# Editing a nanobody against a Catenulispora core-binding domain protein

The target is a core-binding (CB) domain-containing protein from Catenulispora, possibly just one domain of it. Its site is a largely helical surface that mixes charged and hydrophobic side chains, bordered by an N-terminal loop.

Target sequence: MTATPRPGPATESSGARTADLLDFLDFARAAGLLTQSSAAAYRLGASRILSALPEHATEDLSVLNPDHAIAVFEAAENSESVSRATRRQYAGSFRKALHLFCSYMAEPERWHARAEQGAAPGWTPACDGGLDLEIPLPRKRSMRLHLPADLTANDARLIRRNVSNYLAAITPAAPGANED

Starting nanobody: QVQLVESGGGLVQAGGSLRLSCAASGRTFSDYRMGWFRQAPGKEREIVGAIFRSGYPLYYADSVRGRVTISRDYAQNTVYLQMNSLKPEDTAVYYCAADNSLTPFFDGSDEDYDYWGQGTQVTVSS

Modelled complex:
């Protein structure tokens, strides 16, 4: 009947503050849309990067330039107490957290619909109306894929063919291949 | 430094509906995540559900999923718990809780909430 109501700007909150991003990550973990390890990493990275900014700069994360936020963090004295590898990890996790939150802010109904249906493998809404897939791999790695909103059946066939061919080309021969 | 006052409890027949209210006073309402808890006689307090600072639901307990809705009204500084299809098992004292920290939310834990109301009794008769 009516569209899902959004929290109104008639209150003191934009719904896009640091606290709202952290709440979103907790929601996504609890709903099974993010793994616990991903949610924890994203939460930590976002917290570290955003804490380097003055409070007024984090009132509306939808307009935040992530490169600027990362640059401010890198220049801060506190960032020098962590290794370069750790700072890089925080920045990567922050970018992922902000990207997902952007998708949530644009279409919260899609995220809540997924949560009500329970955890489903892999696909999450993207900011541009498309879909994101994360496929976990051993040793805490992952593959990420973004599909645009206007994907045609012909596009899907092209993607499948090219990805399959590339993977076959770079994958070592399976044991026993000379018998089959 | 928020004070919470629940209201709307009472006696209701099984299958009925009830809306609980939690009026908040004090500091800025939008800084708080809010939760509803309940405690039946002889049982530990359990979460019913929680709602984001932004007004979207964060969590509903499995025992009430599909039968309850949490909402908030920023103009009235009030959180609501709408309960439908009530069962005798829903009989409990219902508490409103609030938290303004940035620590991670732990599902179902009352230790995550610093501020509590006094509770309102809901009794569901068969």
């Amino acid at each position: 009947m009516t569209a899902t109501p959004r929290p109104g700007p008639a209150t003191e909150s934009s719904g896009a503050r640091t606290a709202d991003l952290l709440d979103f990550l907790d929601f996504a973990r609890a709903a099974g849309l993010l793994t616990q390890s991903s949610a924890a990493a994203y939460r930590l990275g976002a917290s570290r990067i955003l804490s380097a900014l003055p409070e007024h700069a984090t009132e509306d994360l939808s307009v935040l330039n992530p490169d600027h936020a990362i640059a401010v963090f890198e220049a801060a004295e506190n960032s020098e107490s962590v290794s370069r590898a750790t700072r890089r990890q925080y920045a990567g996790s922050f970018r992922k957290a902000l990207h997902l939150f952007c998708s949530y802010m644009a279409e919260p109904e899609r995220w809540h619909a997924r949560a009500e249906q329970g955890a489903a493998p892999g696909w999450t809404p993207a900011c541009d109306g498309g879909l994101d897939l994360e496929i976990p791999l051993p040793r805490k790695r992952s593959m990420r894929l973004h599909l645009p909103a206007d994907l045609t059946a012909n596009d899907a066939r092209l993607i499948r063919r090219n990805v399959s061919n590339y993977l076959a080309a770079i994958t070592p021969a399976a044991p026993g291949a000379n018998e089959d | 430094q928020v004070q919470l006052v629940e209201s709307g409890g009472g006696l209701v027949q099984a299958g009925g509906s009830l809306r609980l209210s939690c009026a908040a006073s004090g500091r800025t309402f939008s800084d708080y995540r809010m939760g509803w808890f309940r405690q039946a006689p002889g049982k530990e307090r359990e979460i019913v559900g929680a709602i984001f600072r932004s007004g979207y639901p964060l969590y509903y307990a499995d025992s009430v999923r599909g039968r309850v809705t949490i909402s908030r009204d920023y103009a009235q500084n009030t959180v609501y718990l709408q309960m439908n299809s009530l069962k005798p098992e829903d009989t409990a004292v219902y508490y409103c809780a609030a938290d303004n920290s940035l620590t991670p939310f732990f599902d179902g834990s009352d230790e995550d909430y610093d501020y509590w109301g006094q509770g309102t009794q809901v009794t569901v008769s068969s």

All structures and binding outcomes here are computed predictions, with no assay behind them. Numbering is sequential along each chain and follows no antibody scheme.

In the starting model, the binder's CDR1 meets target Arg17 and Asp26, CDR2 lies across target Asp23 and Phe27, and CDR3 reaches target Arg29 and Arg43. Each step edits the template, meaning the best binder so far.

## Step 1: Ser54→Asn and Tyr56→Arg

Put simply, Ser54→Asn with Tyr56→Arg is predicted to make the binder stick much less tightly. In CDR2, Ser54 grazes target Gly15 and Asp20, while Tyr56 rests against target Pro7, Pro108 and His112. The variant cannot be placed reliably, perhaps because a flexible cation substitutes poorly for that ring. The template stands.

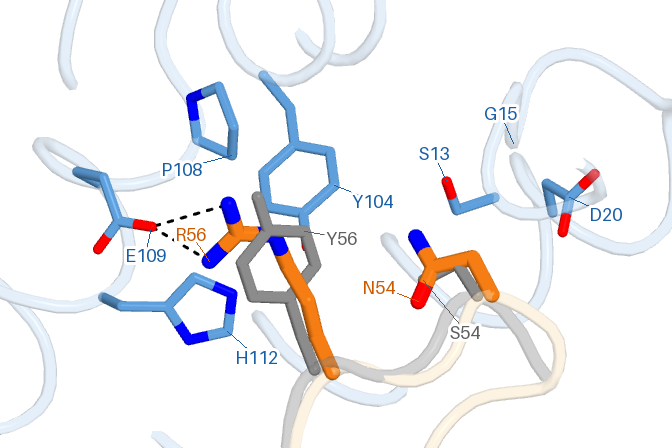
Tyr56→Arg and Ser54→Asn near target Asp20, Tyr104, Pro108 and His112, with old side chains gray, new ones orange and target residues blue. Here and below, any dashes link polar atoms that lie close in one sampled model; only those that persist from model to model count as bonds in the text.

## Step 2: Phe52→Lys and Tyr56→Phe

For predicted binding, Phe52→Lys with Tyr56→Phe is strongly detrimental. Phe52 in CDR2 nestles among target Asp23, Phe24, Phe27 and Tyr104, and no dependable pose survives the edits. Burying lysine among aromatics plausibly costs more than removing the Tyr56 hydroxyl, though the two are not separated. Neither is kept.

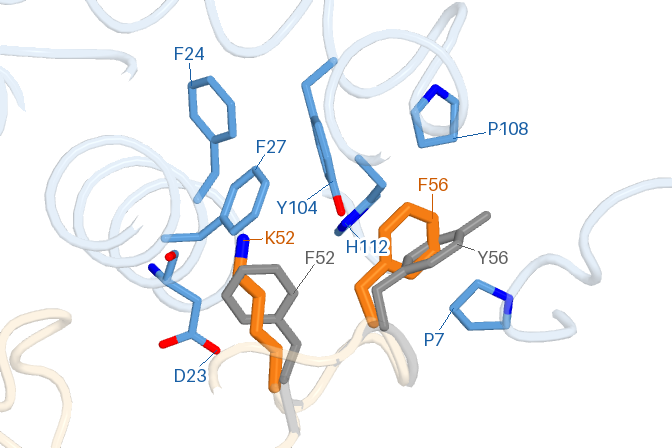
Tyr56→Phe and Phe52→Lys, overlaid on the template's pose, with target Phe24, Phe27, Tyr104 and Pro108.

## Step 3: Arg33→His and Asp107→Leu

With Arg33→His and Asp107→Leu, the binder is expected to be far looser than the template. Arg33 in CDR1 forms a salt bridge with target Asp26, and Asp107 in CDR3 forms one with target Arg29. Giving up both charge pairs may be why no clear binding mode emerges. Both edits are dropped.

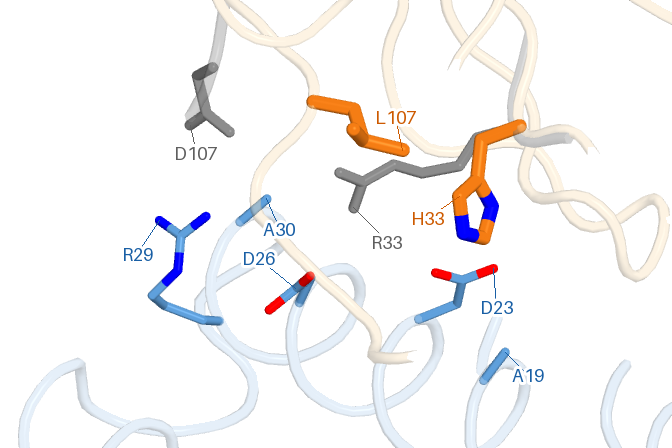
Arg33→His and Asp107→Leu, overlaid on the template's pose, with target Asp23, Asp26 and Arg29.

## Step 4: Phe52→Tyr and Pro57→Leu

Phe52→Tyr with Pro57→Leu makes the modelled binder hold much less tightly. Tyrosine brings a hydroxyl into the target's aromatic patch. Pro57 only brushes target Phe27 and His112, but it may brace CDR2. Either edit could account for the uncertain pose, and the template is unchanged.

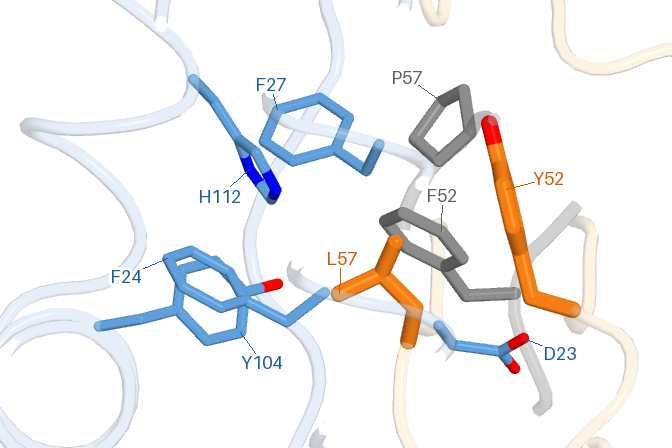
Phe52→Tyr and Pro57→Leu beside target Phe24, Phe27, Tyr104 and His112.

## Step 5: Leu58→Met and Phe106→Asn

For binding to the target, Leu58→Met with Phe106→Asn is predicted to be beneficial. Leu58 in CDR2 leans on target Phe27, whereas Met58 makes no lasting contact in this model. Position 106 in CDR3 has none before or after, so the contacts do not explain the gain. This variant becomes the template.

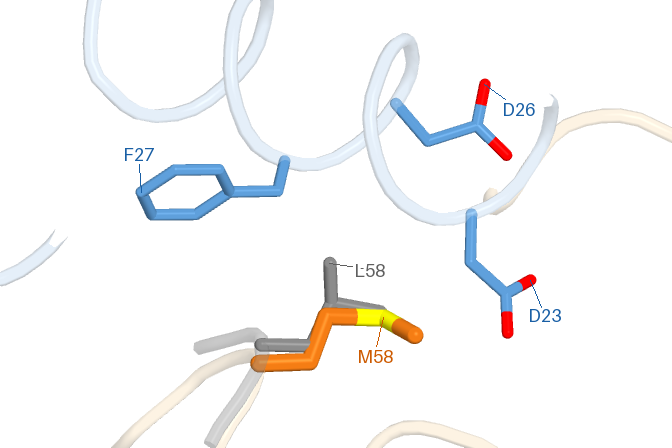
Leu58→Met beside target Asp23, Asp26 and Phe27.

## Step 6: Gly55→Pro and Leu102→Phe

Gly55→Pro and Leu102→Phe give a binder computed to be far looser than the template. Leu102 in CDR3 fits against target Ala19 and Leu22, with a backbone hydrogen bond to target Arg43. Phenylalanine may be too bulky there, or proline may distort CDR2, although Gly55 makes no steady contact. The pose is unresolved and the pair is discarded.

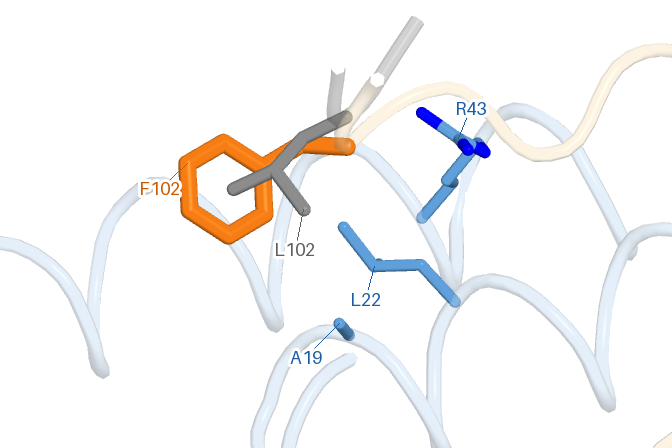
Leu102→Phe, overlaid on the template's pose, with target Ala19, Leu22 and Arg43.

## Step 7: Leu102→Asp and Phe105→Ile

In short, Leu102→Asp with Phe105→Ile greatly weakens predicted binding. Aspartate would put a charge against hydrophobic target Ala19 and Leu22. Phe105, also in CDR3, lies on target Asp26 and makes backbone hydrogen bonds to it and to target Arg29, a geometry that β-branched isoleucine might disturb. No trustworthy pose results, and the template stays.

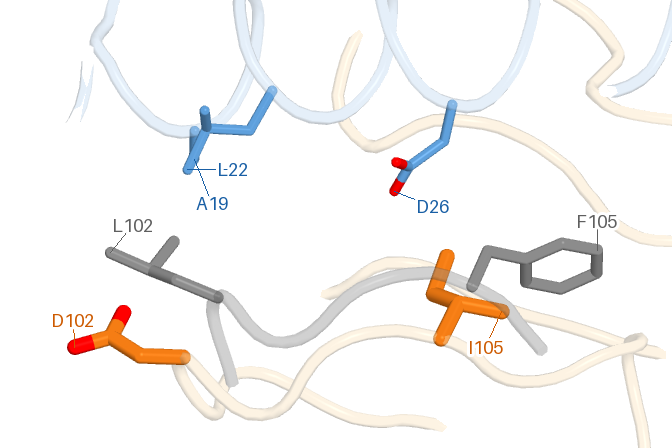
Leu102→Asp and Phe105→Ile, overlaid on the template's pose, with target Ala19, Leu22 and Asp26.

## Step 8: Arg53→Gln and Leu102→Asn

For modelled binding, Arg53→Gln with Leu102→Asn is severely detrimental. Arg53 in CDR2 touches target Ala19 and forms a salt bridge with target Asp23, which glutamine cannot do. Asparagine offers a polar amide where Leu102 offers hydrocarbon. Either loss could leave the binder without a definite pose, and neither edit is retained.

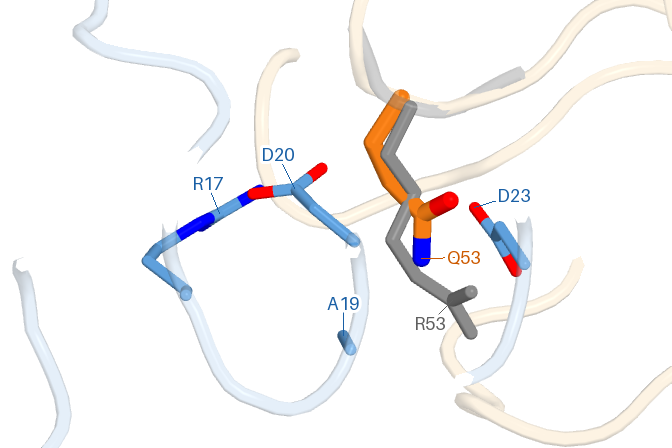
Arg53→Gln, overlaid on the template's pose, with target Ala19, Asp20 and Asp23.

## Step 9: Ser30→Glu and Pro104→Gln

With Ser30→Glu and Pro104→Gln, predicted binding is about on par with the template. Position 30 in CDR1 keeps its backbone hydrogen bond to target Arg17, and position 104 in CDR3 trades packing against target Arg43 for a backbone hydrogen bond. Binder Arg33 gains salt bridges to target Asp23 and Asp26, while binder Phe105 loses its backbone bonds. These changes may cancel, and the template is not replaced.

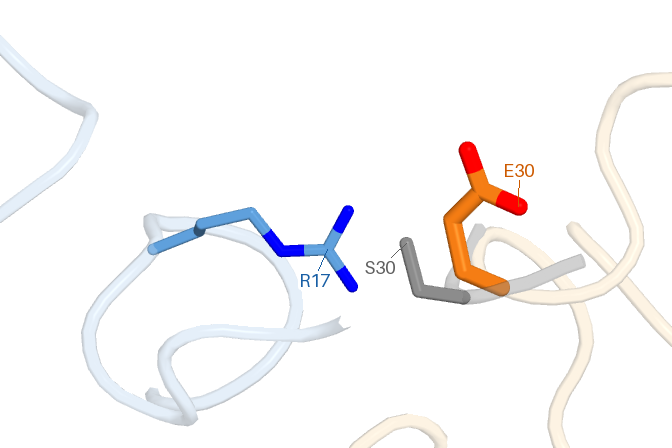
Ser30→Glu beside target Arg17.

## Step 10: Phe52→Glu and Thr103→Trp

Put simply, Phe52→Glu with Thr103→Trp is expected to loosen the binder's grip greatly. Glutamate would sit beside target Asp23, inviting repulsion, and give up the ring contact with target Phe27. Thr103 in CDR3 has a backbone hydrogen bond to target Arg43, which tryptophan might crowd. The variant has no reliable placement and is set aside.

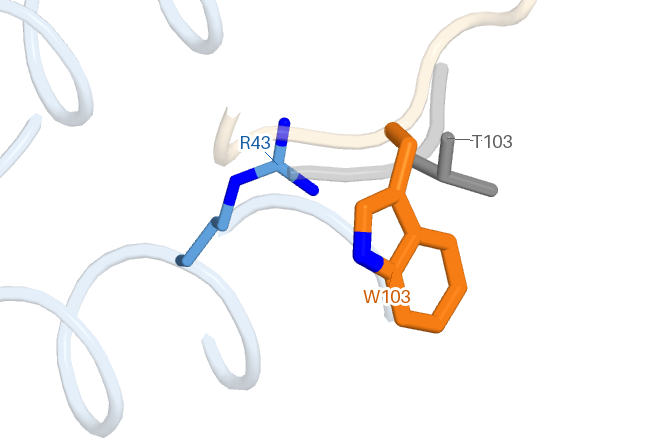
Thr103→Trp, overlaid on the template's pose, with target Arg43.

## Step 11: Phe52→Ile and Thr103→Pro

For computed binding, Phe52→Ile with Thr103→Pro is highly detrimental. Isoleucine stays hydrophobic but presents a different shape to target Asp23 and Phe27. Proline constrains the backbone just where CDR3 bonds to target Arg43. With no credible pose, the cause remains open, and the template stands.

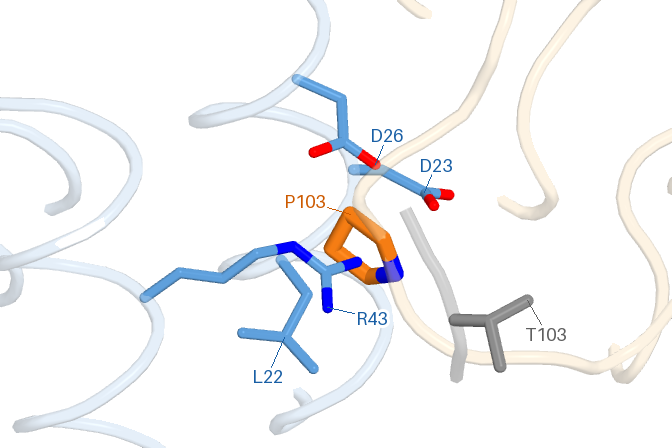
Thr103→Pro, overlaid on the template's pose, with target Leu22, Asp23, Asp26 and Arg43.

## Step 12: Asp31→Glu and Thr103→Tyr

Asp31→Glu and Thr103→Tyr leave the binder far looser than the template in the prediction. The salt bridge from Asp31 in CDR1 to target Arg17 fades to a glancing contact. Tyr103 merely skims target Asp26 and Arg43, without threonine's backbone bond. The pose shifts, perhaps to accommodate the larger side chains, and a new bridge from binder Arg33 to target Asp26 apparently cannot compensate. Both edits are dropped.

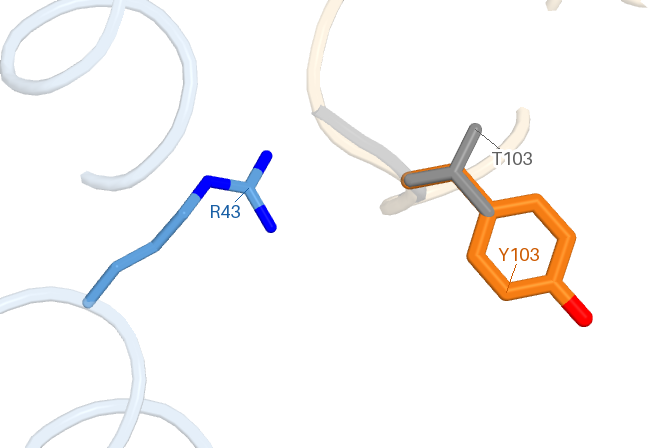
Thr103→Tyr beside target Arg43.

## Step 13: Asp31→Asn and Tyr56→Asn

Asp31→Asn with Tyr56→Asn is predicted to leave the binder sticking much as before. Asn31 holds target Arg17 by a hydrogen bond in place of a salt bridge, and Asn56 gives up the ring's packing against target Pro108 and His112. Gains elsewhere may offset this: binder Phe52, Met58 and Asp107 engage target Phe24, Asp23 and Arg29, respectively. The template is unchanged.

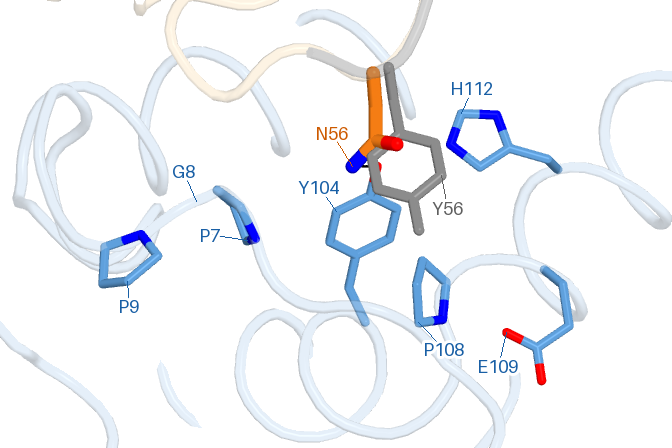
Tyr56→Asn near target Pro7, Tyr104, Pro108 and His112.

## Step 14: Ser54→Asn and Thr103→Arg

For predicted binding, Ser54→Asn with Thr103→Arg is beneficial. Where Ser54 hardly reaches the target, the longer Asn54 hydrogen-bonds to target Tyr104. Arg103 preserves the backbone bond to target Arg43, and binder Arg33 gains a salt bridge to target Asp23. Both edits enter the template, though neither can take sole credit. In hindsight, Tyr56→Arg looks the likelier problem in step 1.

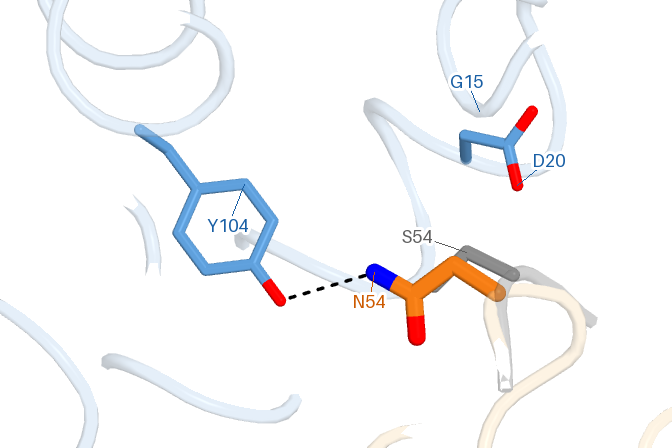
Ser54→Asn with target Gly15, Asp20 and Tyr104.

## Step 15: Phe52→Leu and Arg53→Leu

With Phe52→Leu and Arg53→Leu, the binder is expected to be far tighter than the template. Leu52 still packs against target Asp23 and Phe27, though it lets go of target His112. Leu53 forfeits the salt bridge to target Asp23, but covers target Ala19, Asp20 and Asp23 and makes a backbone hydrogen bond to the last.

Elsewhere, binder Arg33 gains a bridge to target Asp26 while nearing the like-charged target Arg43. Binder Met58 settles on target Phe27, and framework Tyr74 leaves target Glu12. Together, the smaller side chains may let CDR2 seat more snugly on the helix. Both are carried forward.

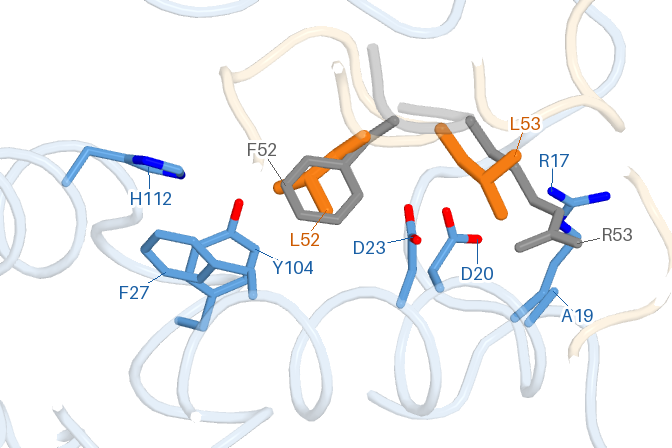
Arg53→Leu and Phe52→Leu with target Ala19, Asp20, Asp23 and Phe27.

## Step 16: Thr28→Ile and Tyr59→Thr

In short, Thr28→Ile with Tyr59→Thr makes the modelled binder stick much less tightly. Position 28 in CDR1 has no stable contact either way, and Tyr59 in CDR2 loses only a light touch on target Ala30, so local contacts explain little. Yet the pose moves: binder Arg33 loses its bridge and Leu52 its packing at target Asp23, and binder Tyr56 slides from target Pro108 to Phe27. An indirect effect on loop shape is possible. The template stays.

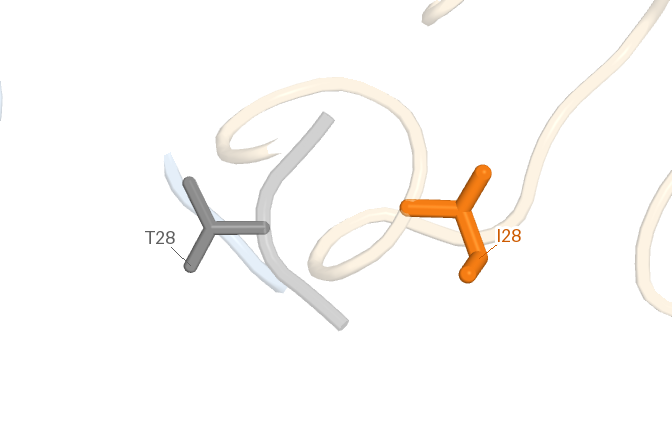
Thr28→Ile, with the template overlaid on the new pose and no target residue near enough to draw.

## Step 17: Leu53→Arg and Gly55→Asp

For binding to the target, Leu53→Arg with Gly55→Asp is computed to be detrimental. Arg53 recovers its salt bridge to target Asp23 but sits near the positive target Arg17, while Asp55 finds no steady partner. The pose shifts, costing contacts with target Pro108, Ala30 and Arg29. This fits a preference for leucine at 53, although replacing a flexible glycine could also matter. Neither edit is kept.

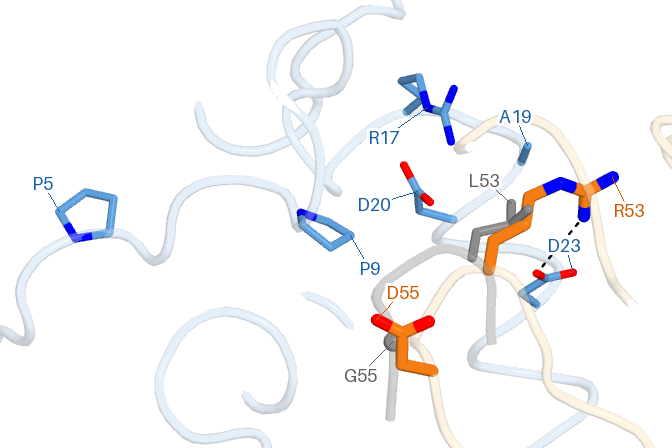
Leu53→Arg and Gly55→Asp near target Arg17, Ala19, Asp20 and Asp23.

## Step 18: Arg33→Ser and Arg103→Asn

Arg33→Ser and Arg103→Asn give a binder predicted to be far looser than the template. Arg33 bridges target Asp23 and Asp26, whereas Arg103 now only grazes target Asp26 and Arg43. Losing the bridges is the likelier reason that no firm pose is found, though it is not isolated. The template stands.

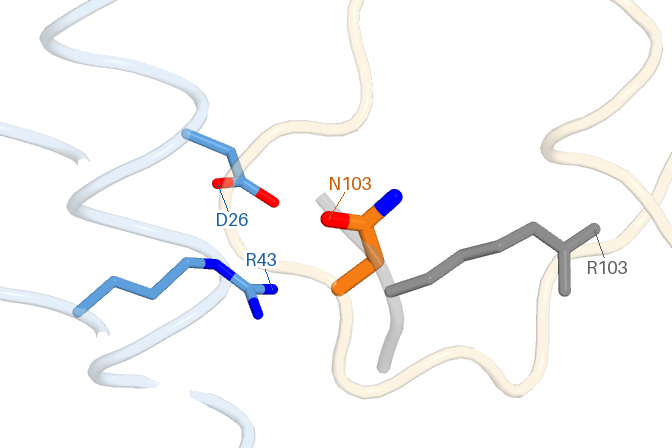
Arg103→Asn, overlaid on the template's pose, with target Asp26 and Arg43.

## The resulting design

The best design comes from step 15 and is predicted to bind far better than the start, with a confidently modelled interface. It carries Phe52→Leu, Arg53→Leu, Ser54→Asn, Leu58→Met, Thr103→Arg and Phe106→Asn.

Final nanobody: QVQLVESGGGLVQAGGSLRLSCAASGRTFSDYRMGWFRQAPGKEREIVGAILLNGYPMYYADSVRGRVTISRDYAQNTVYLQMNSLKPEDTAVYYCAADNSLRPFNDGSDEDYDYWGQGTQVTVSS

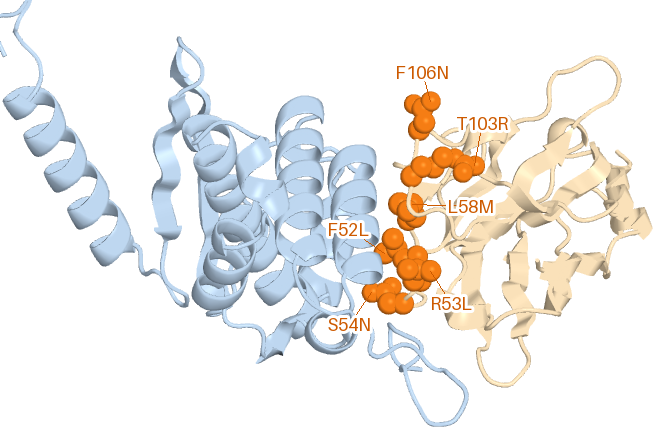
The whole final complex, with the target pale blue, the binder pale orange and side chains that differ from the start as orange spheres.

## What this target wants

Because every edit comes paired, single-position preferences are inferences. In CDR2, the predictions favor leucines at 52 and 53 along the target helix from Ala19 to Phe27, with Met58 alongside and Asn54 hydrogen-bonding to target Tyr104. Binder Tyr56 covers target Pro108 and His112, though asparagine appears tolerable there.

Around that core they favor complementary charges: binder Arg33 against target Asp23 and Asp26, binder Asp107 against target Arg29, and aspartate or asparagine at binder 31 against target Arg17. In CDR3 they favor Leu102 on target Ala19 and Phe105 on target Asp26 and Ala30, with backbone hydrogen bonds to target Asp26, Arg29 and Arg43.

The predictions disfavor variants with a charge at binder 52, a polar or aromatic replacement for Leu102, an aromatic or proline at 103, or no arginine at 33. They also suggest caution at loop positions that scarcely meet the target, since edits there can move the whole binder.